Engineer: The target is a nitroreductase from Acidaminococcus.

Target sequence: MELFDLLAARRSVRQYTEQPVSRQDLEKIVKAGLMAPSSKNLHSTEFLVVEDRGILKAMAHCKPRFGQMLEQAPAAIVVMGKLESHAWVEDSSVAMMAMMLQAAELGLGSCWVQVRHMTAGEKGADGQCLTSHQYLARLLDLPEGVEVEAILALGHEVKKQRPRTLEEARPERVHWGRV

Starting binder sequence: SKNLTEDERMDRVAELAMDGELIQSFEDFAKKNKGLVVDLDNLDDISSEMAEEMIDFAEEFFRRKNQ

This is the structural model for those sequences.
């Protein structure tokens, strides 16, 4: 499959079968994330692979909406960056995309679940809503000095979606020589 | 159903977005019937207007399936 066909075929998948993601496939996916370029050789991106369905269901509550697929997901990868790197968002985002493409190449569905800049519905001791990161840090016992960019939900698609067309990507946003 | 609060509207969108067939059907409908090219791959910042359009589409989509 050519790279463009893979890019067109990758859709956000939010319903998964009960079939688990094999450990072999999870290893391939996280290796793709590790191979993503990183700024200044800092290796600031960290990955937590989650297979426990109870933990996945709890992760779905990191925000009030748009994380519900985690309740059905057989696996997810929590993608974090070390805050000491000023490029941690860029590096983690590139790693996310590399893993999404690897998942698609393996015939798996995935969904980017945004965490950075989101809030949970749960309030903290000060009456303010927890950030989605704070919620996950408590749930997953994350160390100080890292922040979650996003969660990659992974599974076998219940029903194959059609590939996206280039028109759906709004190609008028490409400018040649001037804006 | 038509007078949802913003929170209720976003809750409904989140529920509907679980259905990939509905998503792609709405993308096709919006293009064909409204001249609007949409990409619902990322929904965290969906506008209230788009959310309403998706909900209205979904009501008709499911009504037709029940006939």
């Amino acid at each position: 499959m050519e790279l463009f066909d893979l890019l067109a075929a990758r859709r956000s998948v939010r319903q998964y079968t009960e079939q688990p993601v094999s450990r072999q496939d999870l290893e391939k996916i996280v290796k793709a994330g590790l191979m993503a370029p990183s700024s200044k050789n800092l290796h600031s991106t960290e990955f937590l692979v989650v297979e426990d369905r109870g933990i996945l269901k709890a992760m779905a509550h990191c925000k009030p909406r748009f994380g519900q697929m985690l309740e059905q997901a057989p696996a997810a990868i929590v993608v974090m960056g070390k805050l000491e790197s000023h490029a941690w968002v860029e590096d983690s985002s590139v790693a996310m995309m590399a893993m999404m493409l690897q998942a698609a190449e393996l015939g798996l569905g995935s969904c980017w679940v945004q965490v950075r800049h989101m809030t949970a519905g749960e309030k903290g001791a000060d009456g303010q809503c927890l950030t989605s990161h704070q919620y996950l840090a408590r749930l997953l016992d994350l160390p100080e000095g890292v922040e979650v960019e996003a969660i990659l939900a992974l599974g076998h698609e219940v029903k194959k979606q059609r590939p996206r067309t280039l028109e759906e990507a709004r190609p008028e946003r490409v400018h040649w020589g001037r804006v | 159903s038509k007078n949802l609060t913003e929170d209720e509207r976003m809750d409904r969108v989140a529920e509907l977005a679980m259905d990939g067939e509905l998503i792609q059907s709405f993308e096709d409908f919006a293009k064909k019937n409204k001249g609007l090219v949409v990409d619902l791959d990322n929904l965290d910042d969906i506008s209230s207007e788009m959310a309403e359009e998706m909900i209205d589409f979904a009501e008709e989509f499911f009504r037709r399936k029940n006939q």

Analyst: Every structure and outcome here is computed, and none has experimental confirmation.

Engineer: How does the M10D variant compare with the starting design in predicted affinity?

Analyst: It is predicted to fall short, so the starting design remains the current lead. Met10, in the binder's first helix, packs against the target's Arg65. Aspartate still touches that arginine but forms no salt bridge, so it probably gives up nonpolar surface without a compensating benefit from its charge.

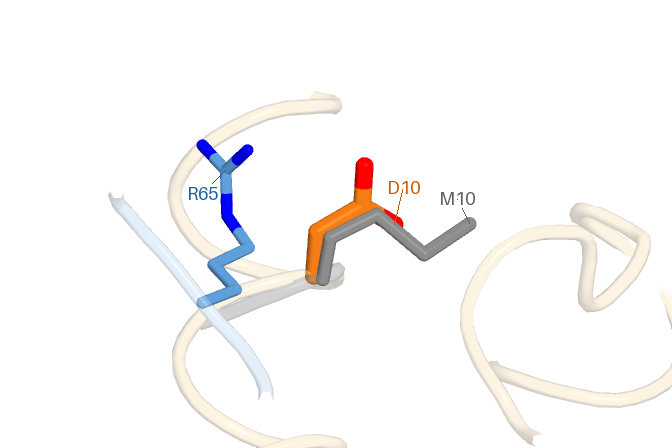
M10D beside the target's Arg65, with the old side chain in gray, the new one in orange and target residues in blue. The close-ups each come from a single predicted structure, whose polar contacts are dashed; a bond that most other predictions lack is treated as absent in the text.

Engineer: Is predicted binding diminished in the D7V/D11Q/D39W variant?

Analyst: Yes, greatly, and it is dropped. The binder's first-helix Asp7 and Asp11 form salt bridges with the target's Arg65, and its loop residue Asp39 pairs with the target's Arg164. The variant has no reliable placement on the target. Removing these charges together may be responsible, as may the bulk of tryptophan.

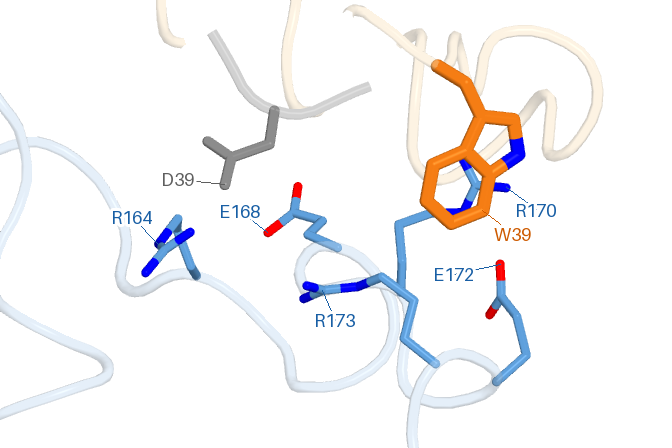
D39W, with the variant laid onto the earlier design's pose, near the target's Arg164, Glu168 and Arg170.

Engineer: Is the A14I/V37W/D41E variant predicted to bind more strongly?

Analyst: No, it appears to bind more weakly, and the current lead stays. In the binder's first helix, Ile14 adds contact with the target's Gln68, while the binder's Met18 loses that contact and its Val13 leaves the target's Phe66. In the binder's loop, Trp37 covers the same target residues as valine, and Glu41 adds a salt bridge to the target's Arg11. Isoleucine may crowd its neighbours, but its effect is not isolated.

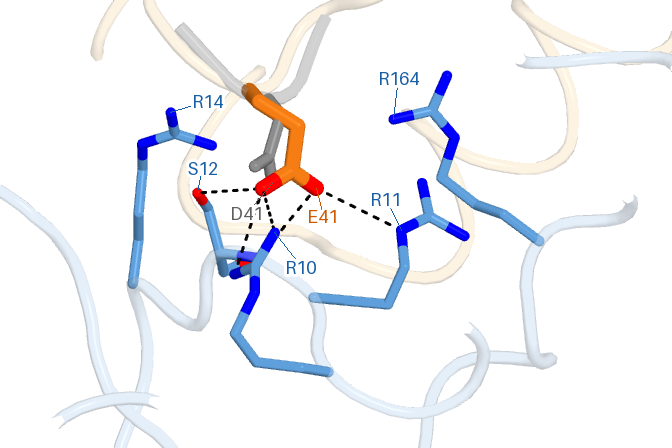
D41E among the target's Arg10, Arg11, Ser12, Arg14 and Arg164.

Engineer: Does the A17V/I23P/Q24E variant bind less well than the current lead in the predictions?

Analyst: Yes, far less well, so it is set aside. The binder's Ala17 and Ile23 only graze the target, while its Gln24 hydrogen-bonds to the backbone of the target's Arg162. No dependable bound arrangement emerges for the variant. Proline lacks a backbone amide hydrogen and could distort the second helix, though any of these substitutions might contribute.

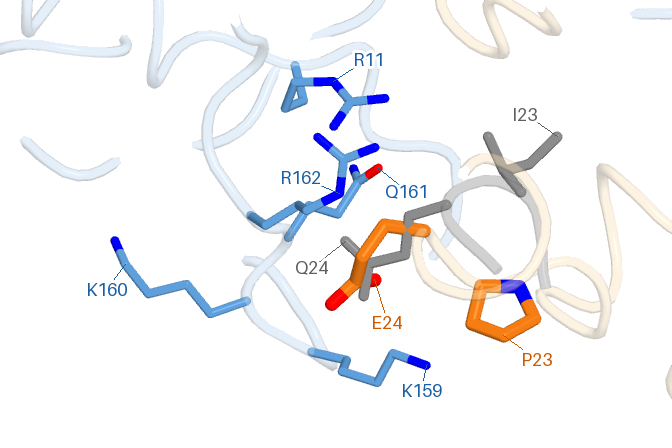
Q24E and I23P near the target's Arg11, Gln161 and Arg162.

Engineer: How does Q24E/L40N/L43R compare with the current lead?

Analyst: Its predicted affinity is lower, and it is not kept. The binder's Glu24 preserves glutamine's contacts and adds a salt bridge to the target's Arg162, while Asn40, like leucine, hardly engages. In the binder's loop, Arg43 reaches the target's Trp112 and Gln114, abandoning leucine's packing on the target's Phe66. The binder's Val13 also leaves that ring, so lost hydrophobic cover may outweigh the gains.

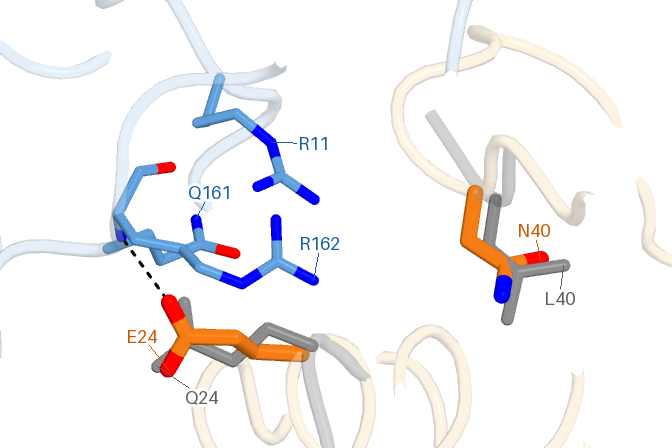
Q24E and L40N with the target's Arg11, Gln161 and Arg162.

Engineer: Does D44E diminish predicted binding?

Analyst: No, it is about the same, so Asp44 stays in the binder's loop. Glutamate keeps the salt bridge to the target's Lys63 and the packing on its Phe66, but loses contact with its Met118. Either acid seems adequate here.

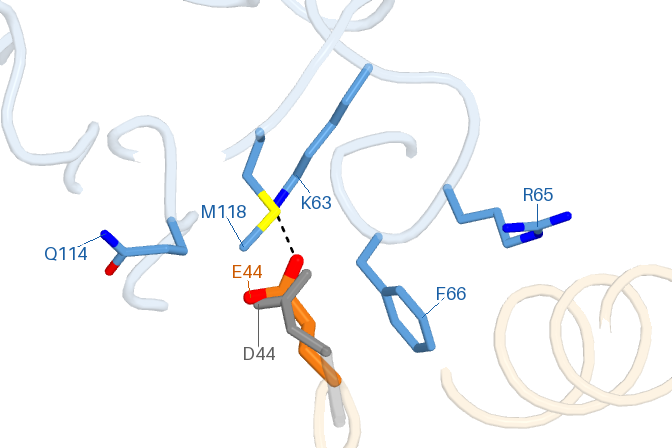
D44E near the target's Lys63, Phe66 and Met118.

Engineer: Is the V37Y variant expected to bind more strongly?

Analyst: Yes, it appears to, and it becomes the current lead. The binder's loop residue Val37 rests against the target's Glu167, Glu168 and Arg170. Tyrosine keeps that packing and adds a hydrogen bond to Glu167, although the binder's Asp41 loses a backbone hydrogen bond to the target's Ser12. A ring tipped with a hydroxyl plausibly suits these long, charged side chains.

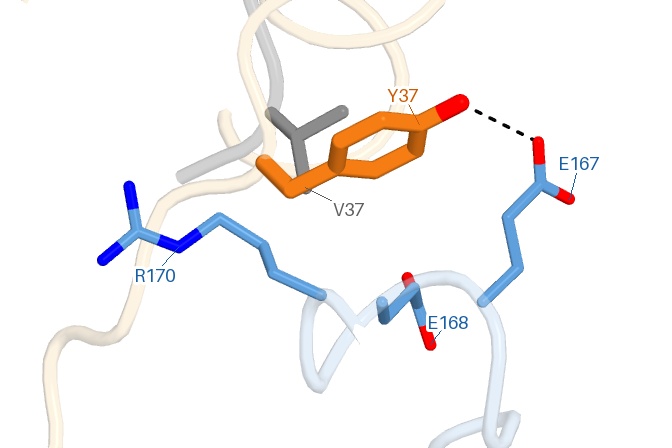
V37Y against the target's Glu167, Glu168 and Arg170.

Engineer: Is the D39S variant predicted to bind less well?

Analyst: No, about as well, and the current lead is unchanged. Serine gives up aspartate's packing and salt bridge with the target's Arg164, and the binder's Glu27 loses its bridge to the target's Arg162. The contacts don't explain why this costs so little, but the charge at position 39 looks dispensable.

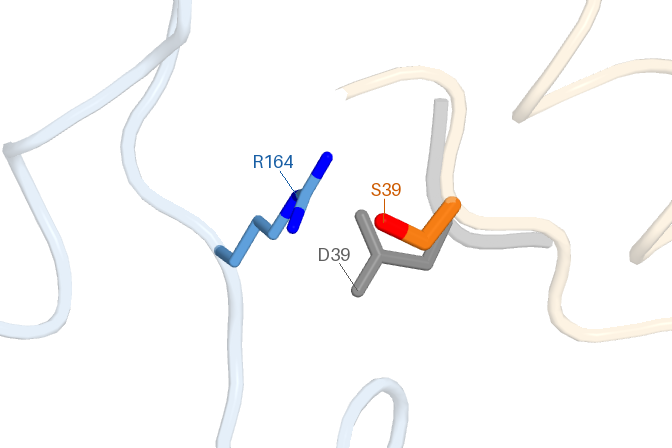
D39S beside the target's Arg164.

Engineer: Where does Q24N/E27V/D28Q stand against the current lead?

Analyst: It falls short in predicted affinity and is discarded. In the binder's second helix, Gln24 bonds to the backbone of the target's Arg162, Glu27 pairs with the target's Arg11 and Arg162, and Asp28 also pairs with Arg162. Their replacements make only glancing contact. Removing the acids should ease repulsion from the target's Glu168, but apparently too little to repay the losses.

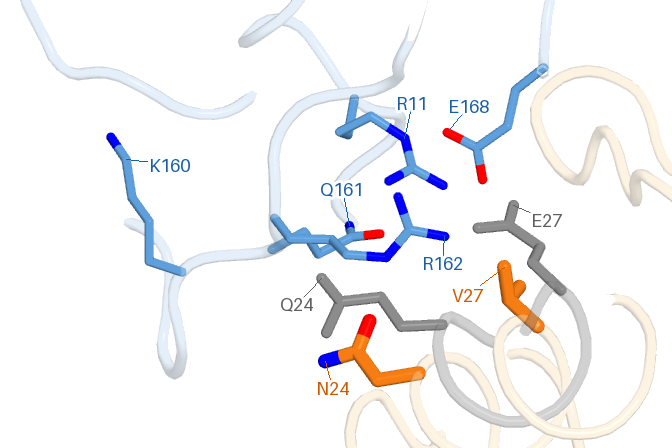
Q24N and E27V near the target's Arg11, Gln161, Arg162 and Glu168.

Engineer: Is modelled binding diminished with D11H/A17K/D41N?

Analyst: Yes, and the current lead stands. The binder's His11 loses aspartate's salt bridge to the target's Arg65, and Asn41 loses the one to the target's Arg10. The binder's Lys17 packs where alanine scarcely reached, but puts positive charge beside the target's Arg14. Each substitution makes the binder less negative, which probably suits this arginine-rich surface poorly.

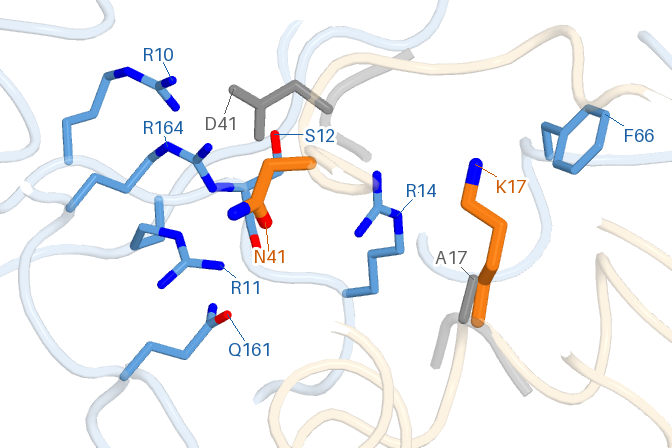
D41N and A17K near the target's Arg10, Ser12, Arg14 and Phe66.

Engineer: Is D7V/D19N/D41E predicted to bind more strongly?

Analyst: No, it appears comparable and is not adopted. The binder's Val7 gives up aspartate's salt bridge and backbone hydrogen bond with the target's Arg65, and its loop residue 19 still just brushes the target's Gln15. The binder's Glu41 keeps the bridge to the target's Arg10 and adds one to Arg11. Gain and loss may cancel, or both may be small. Either way, D7V and D41E can be tolerated, despite appearing in poorer variants earlier.

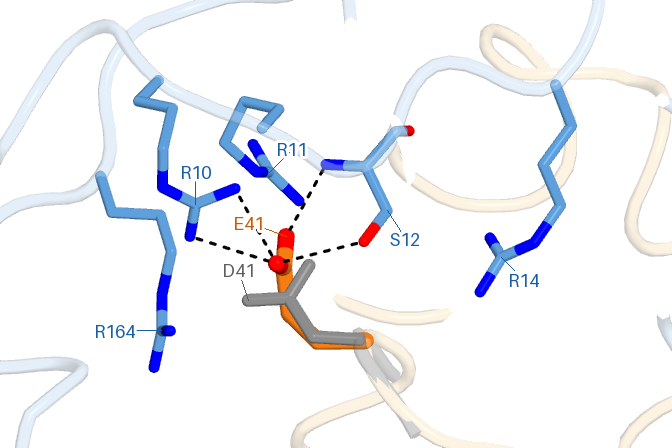
D41E with the target's Arg10, Arg11, Ser12 and Arg14.

Engineer: Should the D7L/I23F/D39F variant be expected to bind less well?

Analyst: Yes, far less well, and it goes no further. It removes the binder's salt bridges from Asp7 to the target's Arg65 and from Asp39 to its Arg164, and enlarges a second-helix residue that skims the target's Arg11. Its position on the target is uncertain. Each acid has been replaced before without a clear cost, so the added bulk or the combined loss is the likelier cause.

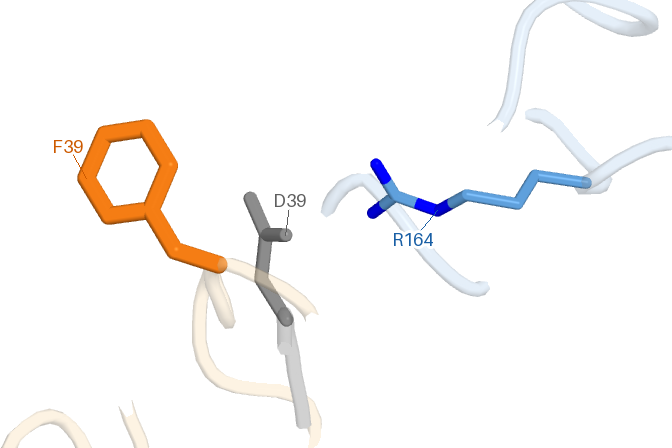
D39F, with the variant laid onto the earlier design's pose, beside the target's Arg164.

Engineer: How does D19I/L43R compare in predicted affinity?

Analyst: It falls far short of the current lead, which stays. The binder's Asp19 has little target contact, whereas its Leu43 packs on the target's Phe66. The variant finds no convincing pose. Both variants carrying L43R fare badly, suggesting that a positive charge is a poor replacement for that leucine, though neither tests it alone.

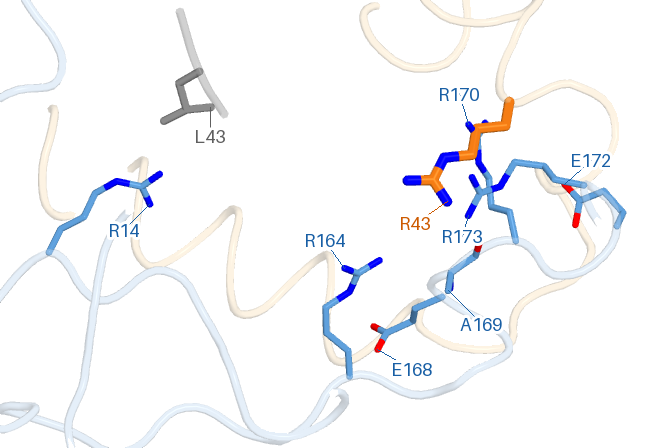
L43R, with the variant laid onto the earlier design's pose, shown with the target's Arg14, Arg164 and Arg170.

Engineer: Is predicted binding diminished in the G20P/Q24D/S25A variant?

Analyst: No, it is enhanced, and this becomes the current lead. At the start of the binder's second helix, where proline is usually well tolerated, Pro20 packs against the target's Gln15 and Gln161, which glycine could scarcely do. The binder's Asp24 keeps glutamine's bond to the target's Arg162 backbone, and adds a salt bridge to its Arg11 and a hydrogen bond to its Gln161. Residue 25 has no lasting target contact either way, though alanine favors helices. Packing, charge and rigidity may all contribute.

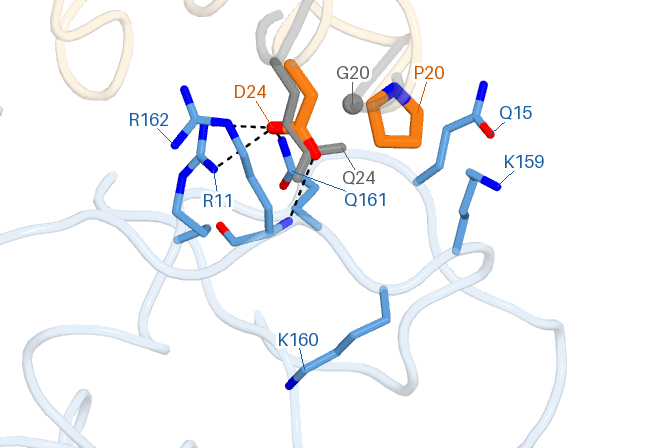
Q24D and G20P with the target's Arg11, Gln15, Gln161 and Arg162.

Engineer: Does K31R bind more strongly in the predictions?

Analyst: No, it appears comparable, so lysine stays. Lys31, in the binder's second helix, forms a salt bridge with the target's Glu168. Arginine loses it and sits near the like-charged Arg162 of the target. The unchanged outcome suggests that this bridge contributes little.

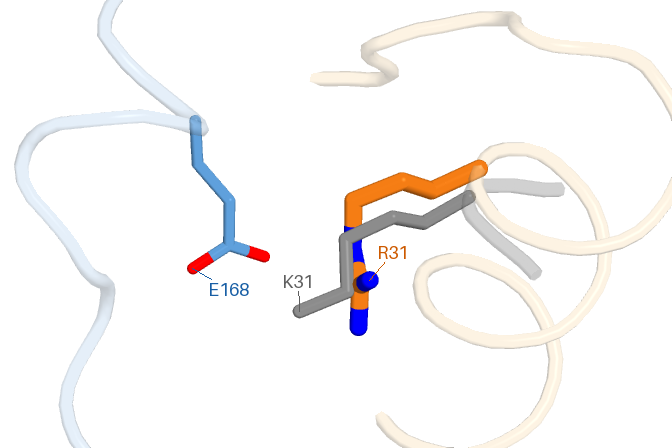
K31R near the target's Glu168.

Engineer: Is the D28E variant expected to bind less well?

Analyst: No, about as well, and the current lead keeps Asp28. Either acid pairs with the target's Arg162 and lies close to its Glu168. Glutamate loses some packing on Arg162, and the binder's Lys31 loses its salt bridge, with no evident cost.

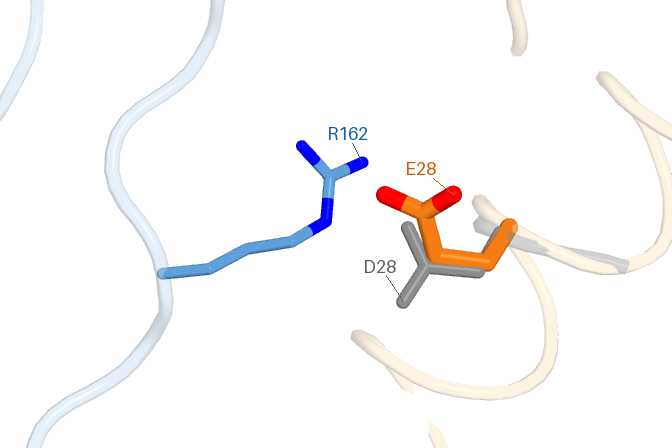
D28E beside the target's Arg162.

Engineer: How does D7Y/A14L/D24Q compare with the current lead?

Analyst: It is predicted to fall far short and is not retained. It removes the binder's salt bridges from Asp7 to the target's Arg65 and from Asp24 to its Arg11, and enlarges Ala14, which rests on the target's Arg65 and Phe66. No trustworthy complex is predicted. Earlier leads carried Gln24, so crowding along the first helix is a likelier explanation, though unproven.

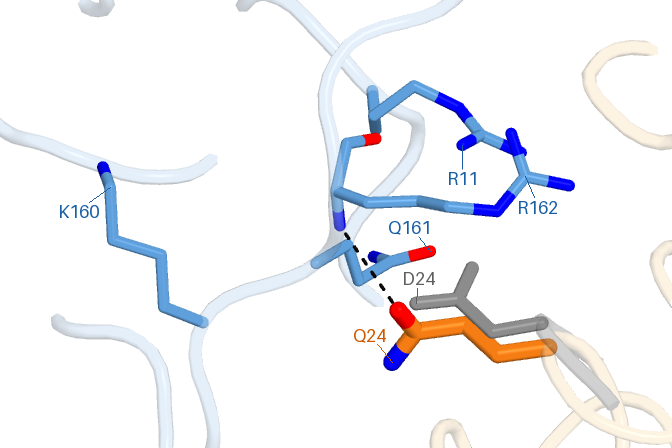
D24Q near the target's Arg11, Gln161 and Arg162.

Engineer: Does D28E/N42F diminish predicted binding?

Analyst: No, it enhances it, and this variant becomes the current lead. The binder's Glu28 keeps the salt bridge to the target's Arg162. In the binder's loop, Asn42 has no consistent partner, whereas Phe42 packs on the target's Trp112. The binder's Asp44 also regains contact with the target's Phe66, while Asp24 and Asp41 give up some hydrogen bonding. Since D28E alone changes little, the gain probably comes from phenylalanine meeting an aromatic partner.

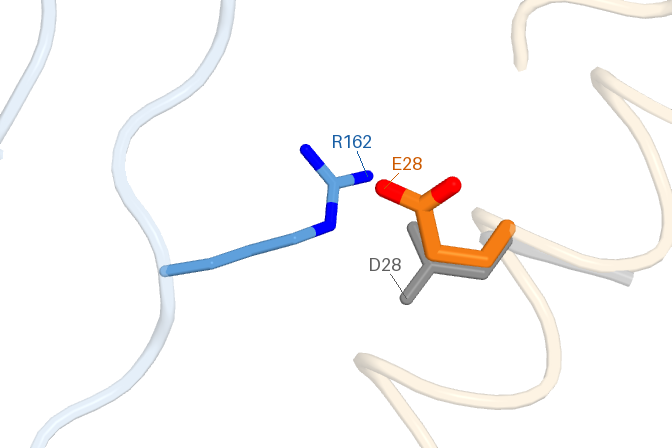
D28E with the target's Arg162.

Engineer: Which design is best overall?

Analyst: That one, carrying G20P/Q24D/S25A/D28E/V37Y/N42F. It has a confidently modelled interface and is predicted to bind far better than the starting design.

Final binder sequence: SKNLTEDERMDRVAELAMDPELIDAFEEFAKKNKGLYVDLDFLDDISSEMAEEMIDFAEEFFRRKNQ

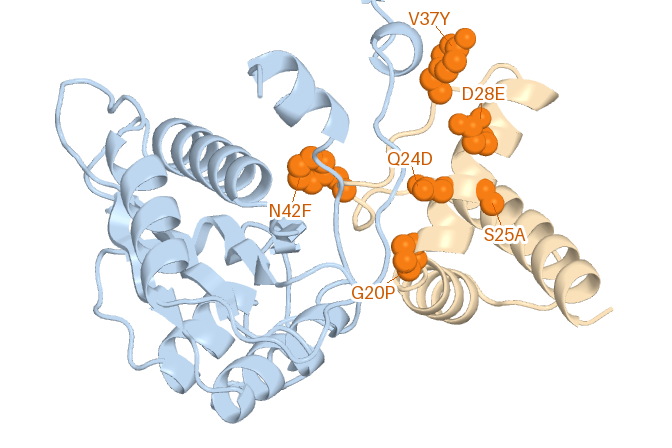
The whole final complex, with the target in pale blue, the binder in pale orange and the side chains that differ from the start as orange spheres.

Engineer: What does this target want from a binder?

Analyst: The predictions favor acids facing its many arginines. The binder's Asp24, Glu27 and Glu28 address the target's Arg11 and Arg162, its Asp41 meets Arg10, and its Asp7 and Asp11 meet Arg65. Either acid seems acceptable at binder positions 28, 41 and 44, and position 39 can do without its charge.

They also favor well-placed packing: the binder's Tyr37 hydrogen-bonding to the target's Glu167, Phe42 on the target's Trp112, Met10 on its Arg65, and Val13, Ala14 and Leu43 around its Phe66. Proline at binder position 20 belongs to a favored combination.

They disfavor aspartate at binder position 10 and removing several acids at once. Larger residues at 14, proline or phenylalanine at 23, aromatics at 39 and positive charges at 17 or 43 also look worth avoiding, although each appears only alongside other substitutions.